# Nanobody design against an IS110-like transposase domain

The target is a transposase IS110-like N-terminal domain-containing protein from Bacillales.

Target sequence: MKLFVGIDVSSKDLNVCIMNHEGDTLQSFTATNSPDGAGFIRDRVLHFSDQYGVKEIQIGMESTSVYSSSGHVFS

Starting nanobody, numbered sequentially along the chain: QVQLVESGGGLVQAGGSLRLSCAASGSISSSYDMGWYRQAPGKQRELVAAISSSGGTAYADSVKGRFTLSRDNAKNTVYLQMNSLKPEDTAVYYCNVYGNDDYWGQGTQVTVSS

All structures and binding outcomes here are computer predictions, not measurements.

1. S54L replaces a CDR2 serine that only grazes target Asp36. The replacement is predicted to improve binding, and this design becomes the parent on which further replacements are made. Leu54 also just brushes Asp36, and binder Asp33 stops resting against target Phe40, so the contacts do not explain the gain.

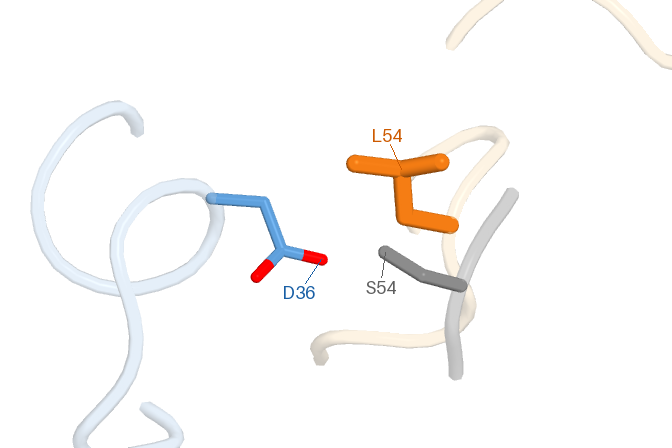
S54L beside target Asp36, with the old side chain in gray, the new one in orange and the target in blue. Throughout, dashed lines are the polar contacts of just the one model drawn; some don't hold up in repeat predictions, and the text doesn't count them.

2. S52L+A58L changes two CDR2 residues: Ser52 hydrogen-bonds to target Asp36 and lies against Asp36 and Phe40, while Ala58 sits on target Ala31 and Phe40. Predicted affinity falls sharply, and the parent is kept. No reliable binding arrangement emerges. One or both leucines may be too bulky for these closely packed sites.

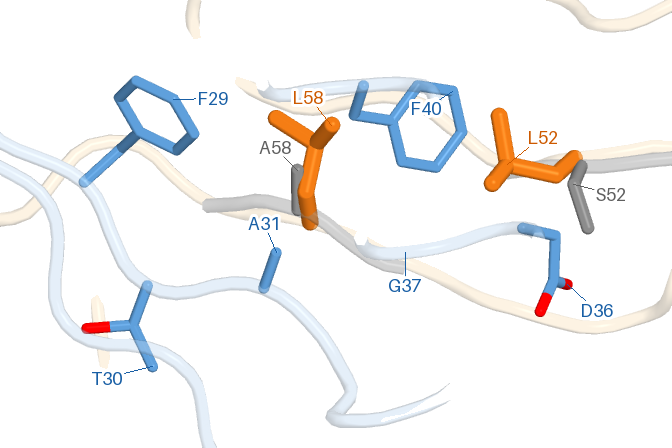
S52L+A58L laid onto the parent's pose, near target Thr30, Ala31, Asp36 and Phe40.

3. S52G removes the side chain that hydrogen-bonds to target Asp36 and touches Phe40. The design comes out ahead in the prediction and becomes the parent. Gly52 has little contact with either residue, but binder Leu54 now packs against Asp36 and bonds to it through the backbone. Glycine probably lets the loop settle around Asp36, outweighing both the lost serine bond and the new proximity of that residue to the like-charged binder Asp33.

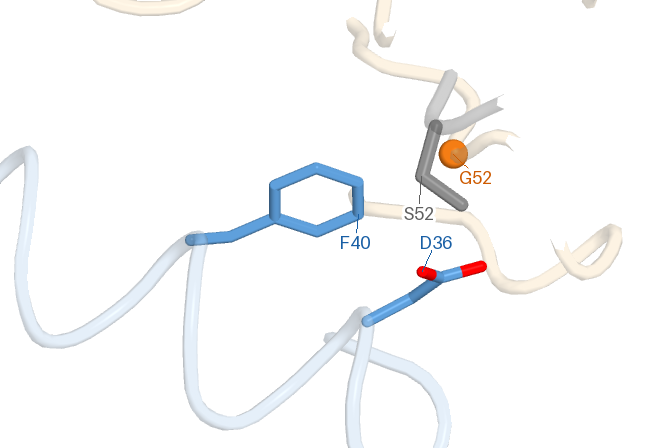
S52G with target Asp36 and Phe40.

4. G52L+L54S replaces Gly52, which skims target Asp36 and Phe40, and Leu54, which packs against and bonds to Asp36. The pair is computed to be unfavorable and is dropped. Leu52 contacts both target residues and Ser54 hydrogen-bonds to Asp36, but binder Gly55 and Gly56 lose their backbone bonds to it. Bulk at 52 may displace the turn, although giving up Leu54 could also contribute.

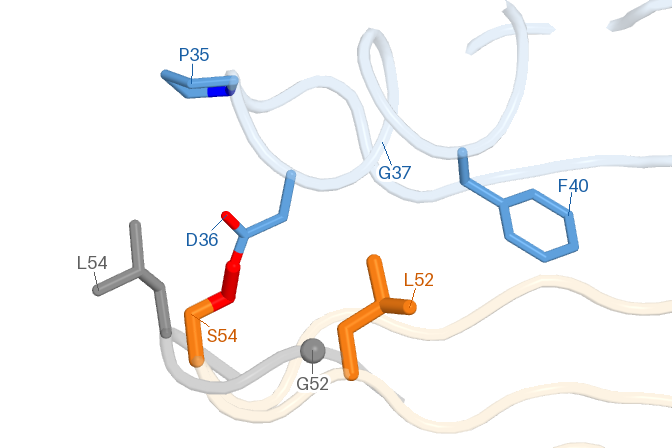
G52L+L54S with target Pro35, Asp36, Gly37 and Phe40.

5. S53N changes a CDR2 serine in marginal contact with target Asp36. Predicted affinity is essentially unchanged, so the parent stays. Asn53 is just as peripheral, which suggests that neither polar side chain contributes much to the interface.

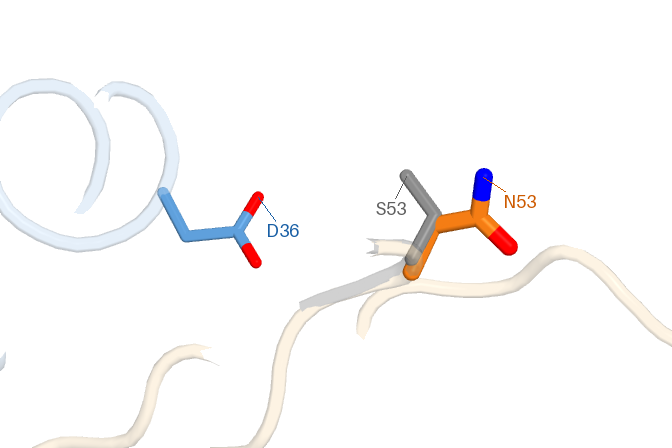
S53N near target Asp36.

6. A58N puts an amide in place of the methyl group that rests on target Ala31 and Phe40. It is predicted to impair binding severely, and Ala58 is retained. Asn58 still touches both residues and adds a hydrogen bond to the backbone of target Thr30, but the nanobody docks differently. The larger, polar side chain probably does not fit the parent's arrangement, and an extra bond does not compensate.

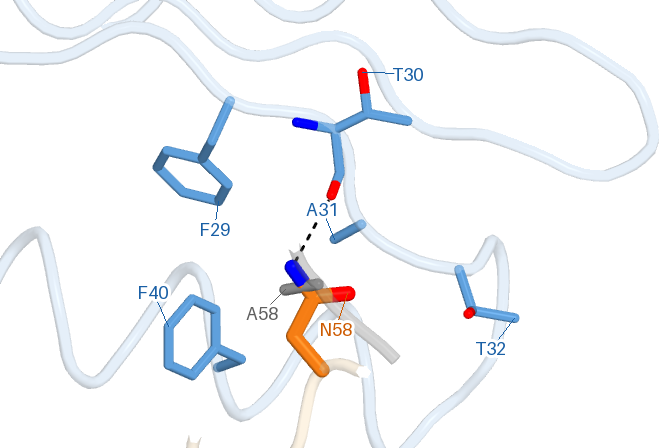
A58N among target Thr30, Ala31, Thr32 and Phe40.

7. L54V+T57S trims two CDR2 side chains. Leu54 packs against and bonds to target Asp36, while Thr57 hydrogen-bonds to target Thr32 through both backbone and side chain. The design comes out behind in the prediction and is set aside. Val54 and Ser57 keep those interactions, and binder Gln44 gains a hydrogen bond to target Tyr52. The contacts offer no clear cause, and the two replacements cannot be judged separately.

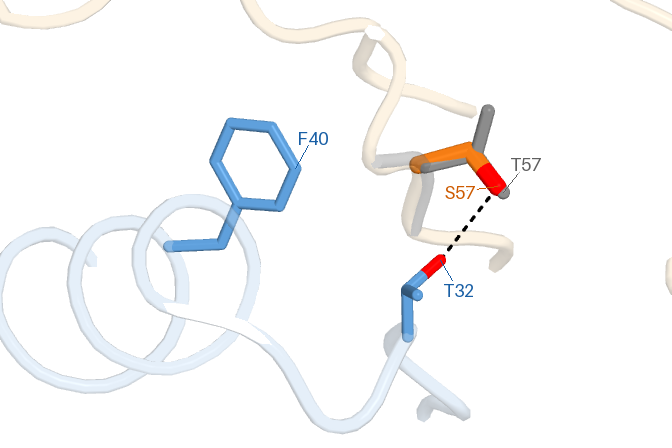
T57S with target Thr32 and Phe40.

8. L54F+G55K alters neighboring CDR2 residues whose backbones bond to target Asp36, with Leu54 also packing against it. The combination is predicted to be highly damaging, and the parent stands. The local contacts survive, but binder Tyr98 loses its hold on target Phe40, and binder Asp33 approaches the like-charged target Asp43. Binder Tyr37 and Gln44 gain contacts with target Arg44 and Tyr52, respectively. These distant changes suggest that the interface shifts, and either replacement could be responsible.

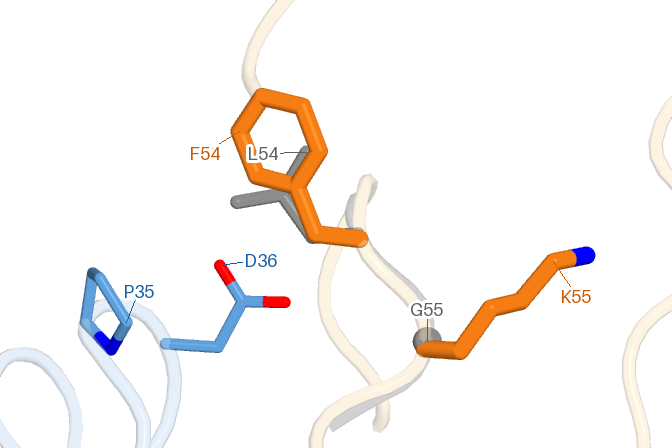
L54F+G55K beside target Pro35 and Asp36.

9. G99Y adds an aromatic ring at a CDR3 position that only just reaches target Asp43. The replacement is predicted to be tolerated without benefit and is not carried forward. Tyr99 finds no lasting partner, and binder Tyr98 loses contacts with target Phe40 and Asp43. Binder Leu47 and Leu54 gain packing against target Phe29 and Pro35, respectively, so gains and losses may cancel.

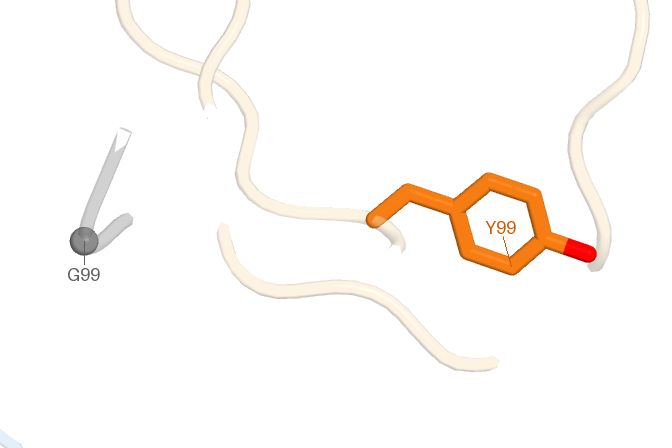
G99Y, with the parent laid onto the new pose and no target residue close enough to draw.

10. G56K replaces a CDR2 glycine whose backbone hydrogen-bonds to target Asp36. Predicted affinity falls steeply, so Gly56 stays. The complex is too uncertain for contacts to be assigned. Although lysine could complement the aspartate's charge, the turn may lack room for it or need backbone angles that favor glycine.

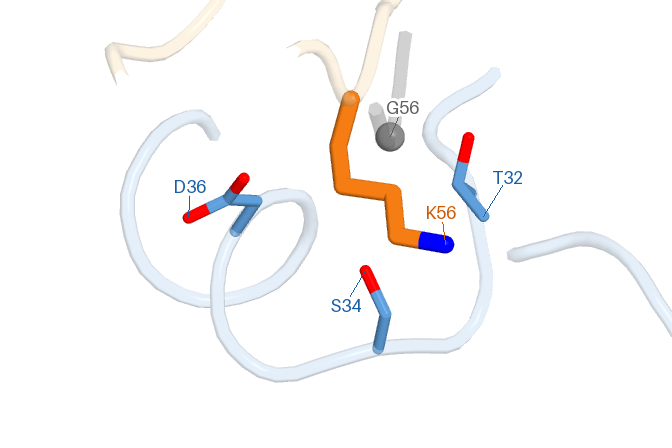
G56K near target Thr32, Ser34 and Asp36.

11. G56H puts histidine at the same glycine, a backbone partner of target Asp36. This design finishes far behind the parent in the prediction and is dropped. It has no dependable placement on the target. Since histidine is mostly neutral, size or backbone geometry seems a likelier problem at 56 than charge.

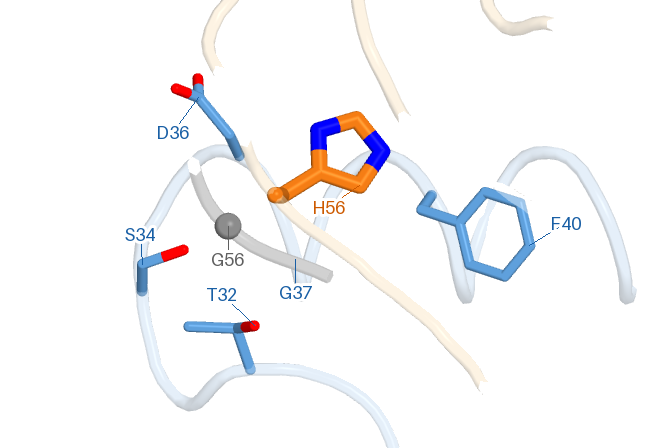
G56H with target Thr32, Ser34, Asp36 and Phe40.

12. G56P exchanges that glycine, with its backbone bond to target Asp36, for a rigid ring. The change is computed to be strongly unfavorable, and the parent is kept. Pro56 merely brushes target Thr32, and binder Leu54 also loses its bond to Asp36. Binder Leu47 trades target Gln27 and Arg44 for Phe29 and Phe40. Proline has no backbone NH to donate and probably distorts the turn as well.

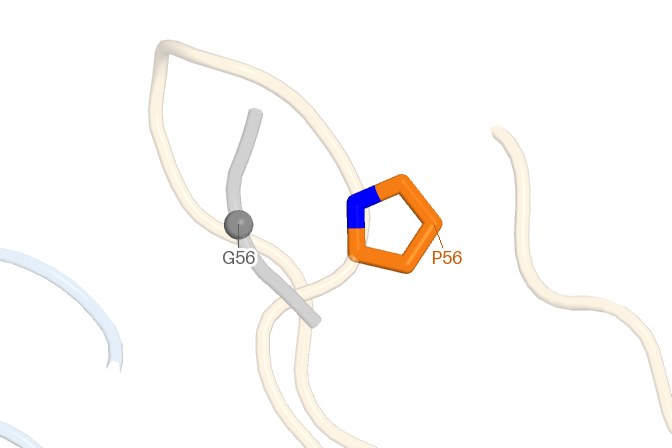
G56P, with the parent laid onto the new pose and no target residue within drawing range.

13. Y98I+D101E changes CDR3, where Tyr98 packs against target Phe40 and Asp43 and hydrogen-bonds to both, and Asp101 scarcely reaches target His47. Predicted affinity rises, making this the new parent. Glu101 forms a salt bridge with target Arg44 and a hydrogen bond with His47. Ile98 still rests on Asp43, and binder Gly99 gains a backbone bond to it, while binder Thr57 loses its side-chain bond to target Thr32. Glutamate's longer reach toward the helix is a plausible cause, but neither replacement is tested alone.

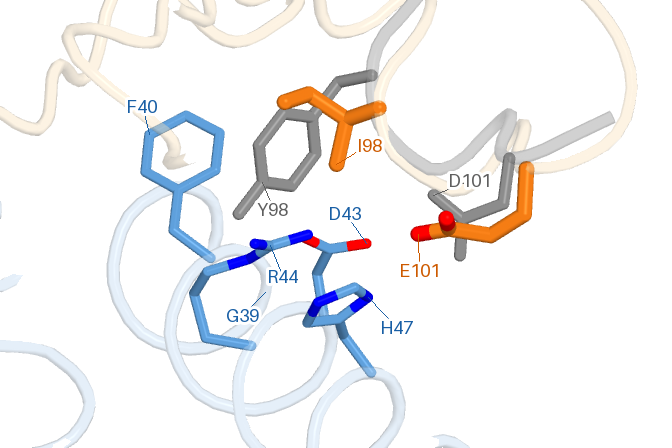
Y98I+D101E facing target Phe40, Asp43, Arg44 and His47.

14. G55P replaces another CDR2 glycine that bonds to target Asp36 through its backbone. It is predicted to impair binding greatly and is not kept. No trustworthy complex is obtained. Proline removes the backbone hydrogen-bond donor and restricts the turn, either of which could loosen the grip on Asp36.

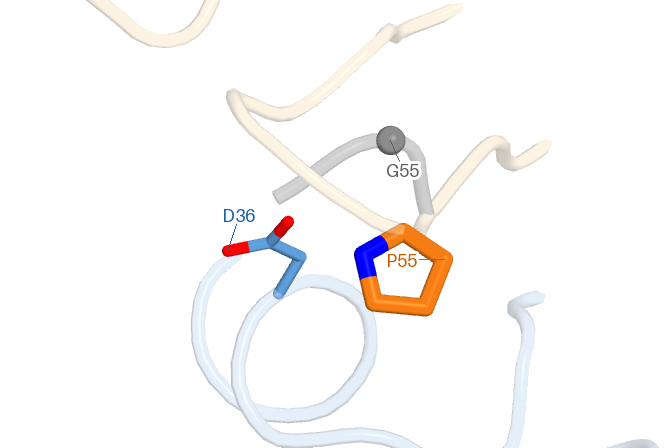
G55P beside target Asp36.

15. A58D introduces a carboxylate where binder Ala58 meets target Ala31 and Phe40. The design comes out far behind in the prediction, leaving the parent in place. Its binding arrangement is unresolved. Burying a larger, charged group against these nonpolar residues is likely to be costly, in line with the result for asparagine.

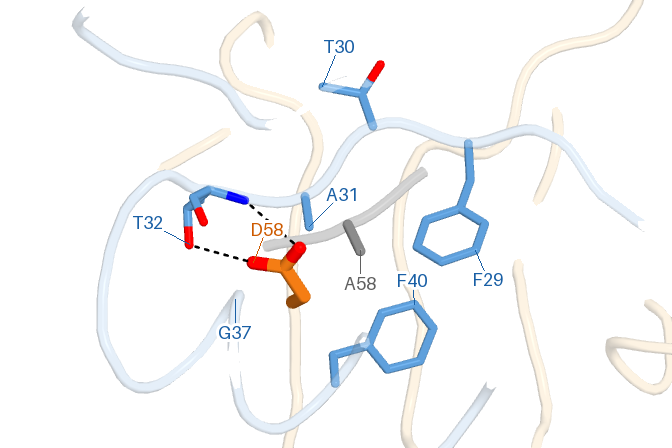
A58D among target Phe29, Ala31, Thr32 and Phe40.

16. G56S adds a hydroxyl-bearing side chain to binder Gly56, whose backbone bonds to target Asp36. Predicted affinity falls, though less than with the earlier replacements here, and glycine is retained. Ser56 touches target Thr32 and Asp36 and hydrogen-bonds to Ser34. However, Asp36 loses its backbone bonds from binder positions 55 and 56 and its packing with Leu54. Even a small side chain appears to disturb the turn.

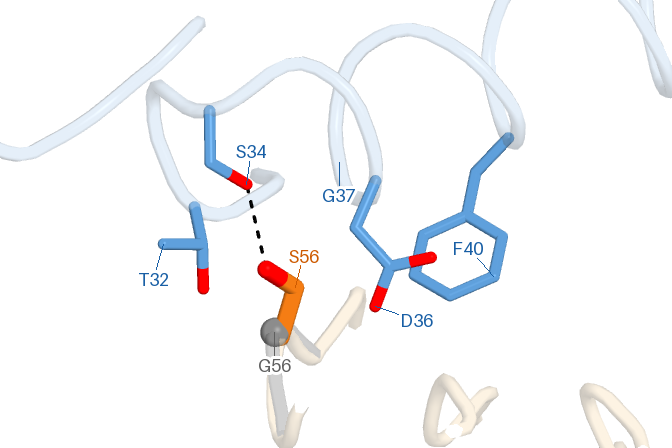
G56S with target Thr32, Ser34, Asp36 and Phe40.

17. G56I+I98L replaces Gly56, bonded to target Asp36, and Ile98, which lies against target Asp43. The pair is computed to be very unfavorable and is discarded. The nanobody cannot be placed with confidence. The other results at 56 make isoleucine there the likelier cause, and the effect of Leu98 remains unknown.

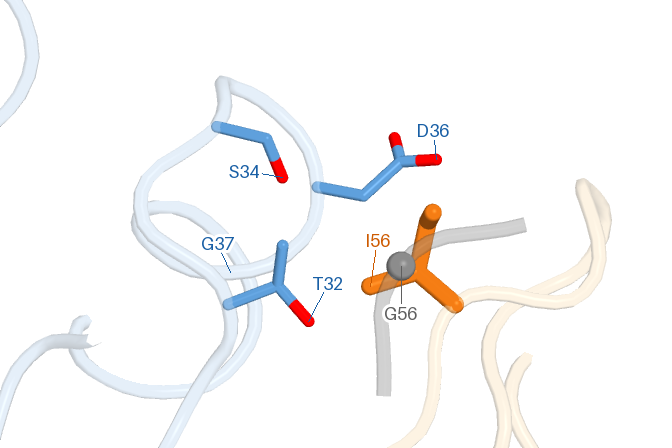
G56I near target Thr32, Ser34, Asp36 and Gly37.

18. L54Y replaces the leucine that packs against target Asp36 and bonds to it through the backbone. The design comes out level in the prediction, so Leu54 stays. Tyr54 preserves both interactions, suggesting that this position has room for a ring. That points toward G55K as the problem in design 8, though both the ring and the parent differ.

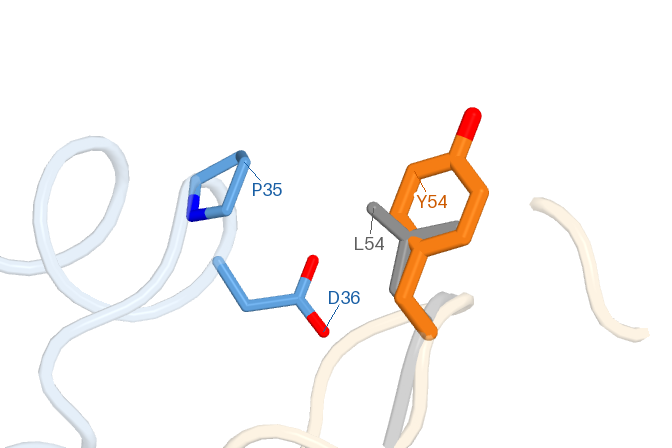
L54Y beside target Pro35 and Asp36.

19. G52F places an aromatic ring at the glycine that lightly touches target Asp36 and Phe40. It is predicted to be severely damaging, and the parent is kept. Phe52 packs against target Asp36, Gly37 and Phe40, but binder Asp33 loses contact with Phe40, and binder Leu47 moves from target Arg44 to Phe40. The ring probably acts as a wedge, adding local contact at the expense of the wider fit.

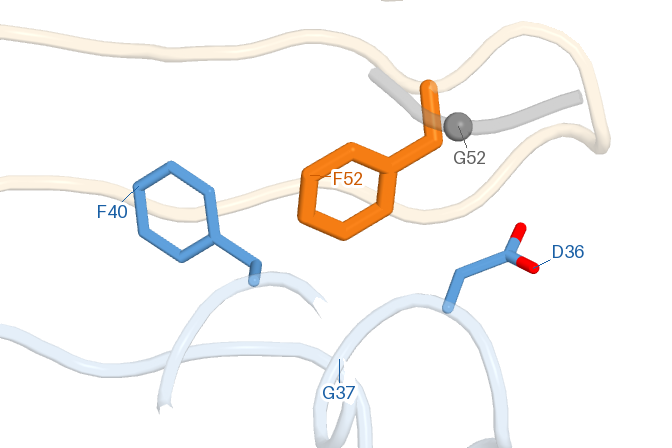
G52F with target Asp36, Gly37 and Phe40.

The best design overall is design 13, which carries S52G+S54L+Y98I+D101E. It comes out far ahead of the starting nanobody in the prediction, and its interface is modelled with confidence.

Final sequence: QVQLVESGGGLVQAGGSLRLSCAASGSISSSYDMGWYRQAPGKQRELVAAIGSLGGTAYADSVKGRFTLSRDNAKNTVYLQMNSLKPEDTAVYYCNVIGNEDYWGQGTQVTVSS

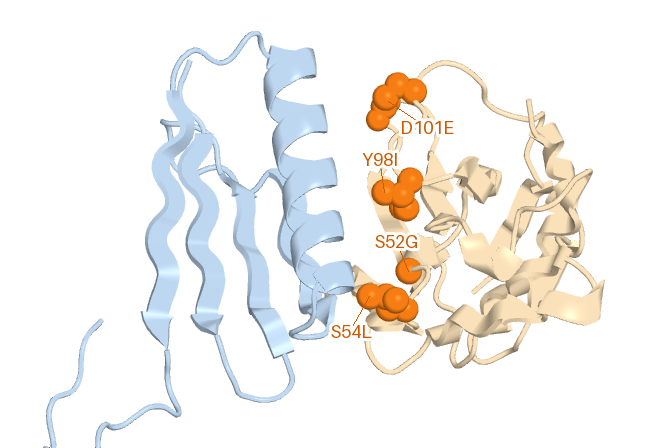
The final complex, with the target in pale blue, the binder in pale orange and the side chains that differ from the start as orange spheres.

The predictions favor a binder whose CDR2 turn holds target Asp36 through the backbones of residues 54 to 56. Glycine is preferred at 52 and 56 and is the safest choice at 55, while leucine and tyrosine serve about equally at 54. Position 58 favors a small nonpolar side chain, alanine, against target Ala31 and Phe40.

In the modelled complex, binder Thr57, Tyr59 and Asp61 pair backbone to backbone with the target strand at Thr32, Thr30 and Ser28. Binder Asp33 and Ala50 cover target Phe40, and framework Leu47 contacts target Gln27 and Arg44, although none of these binder positions is varied alone. Along the target helix, the favored CDR3 combines Ile98, packed against target Asp43, with Glu101, an acidic side chain long enough to reach target Arg44 and His47.

The predictions disfavor bulk at binder position 52, proline at 55, every side chain tried at 56, and larger polar or charged residues at 58. Extra contacts at 52, 56 or 58 do not appear to repay a disturbed fit around target Asp36 and Phe40.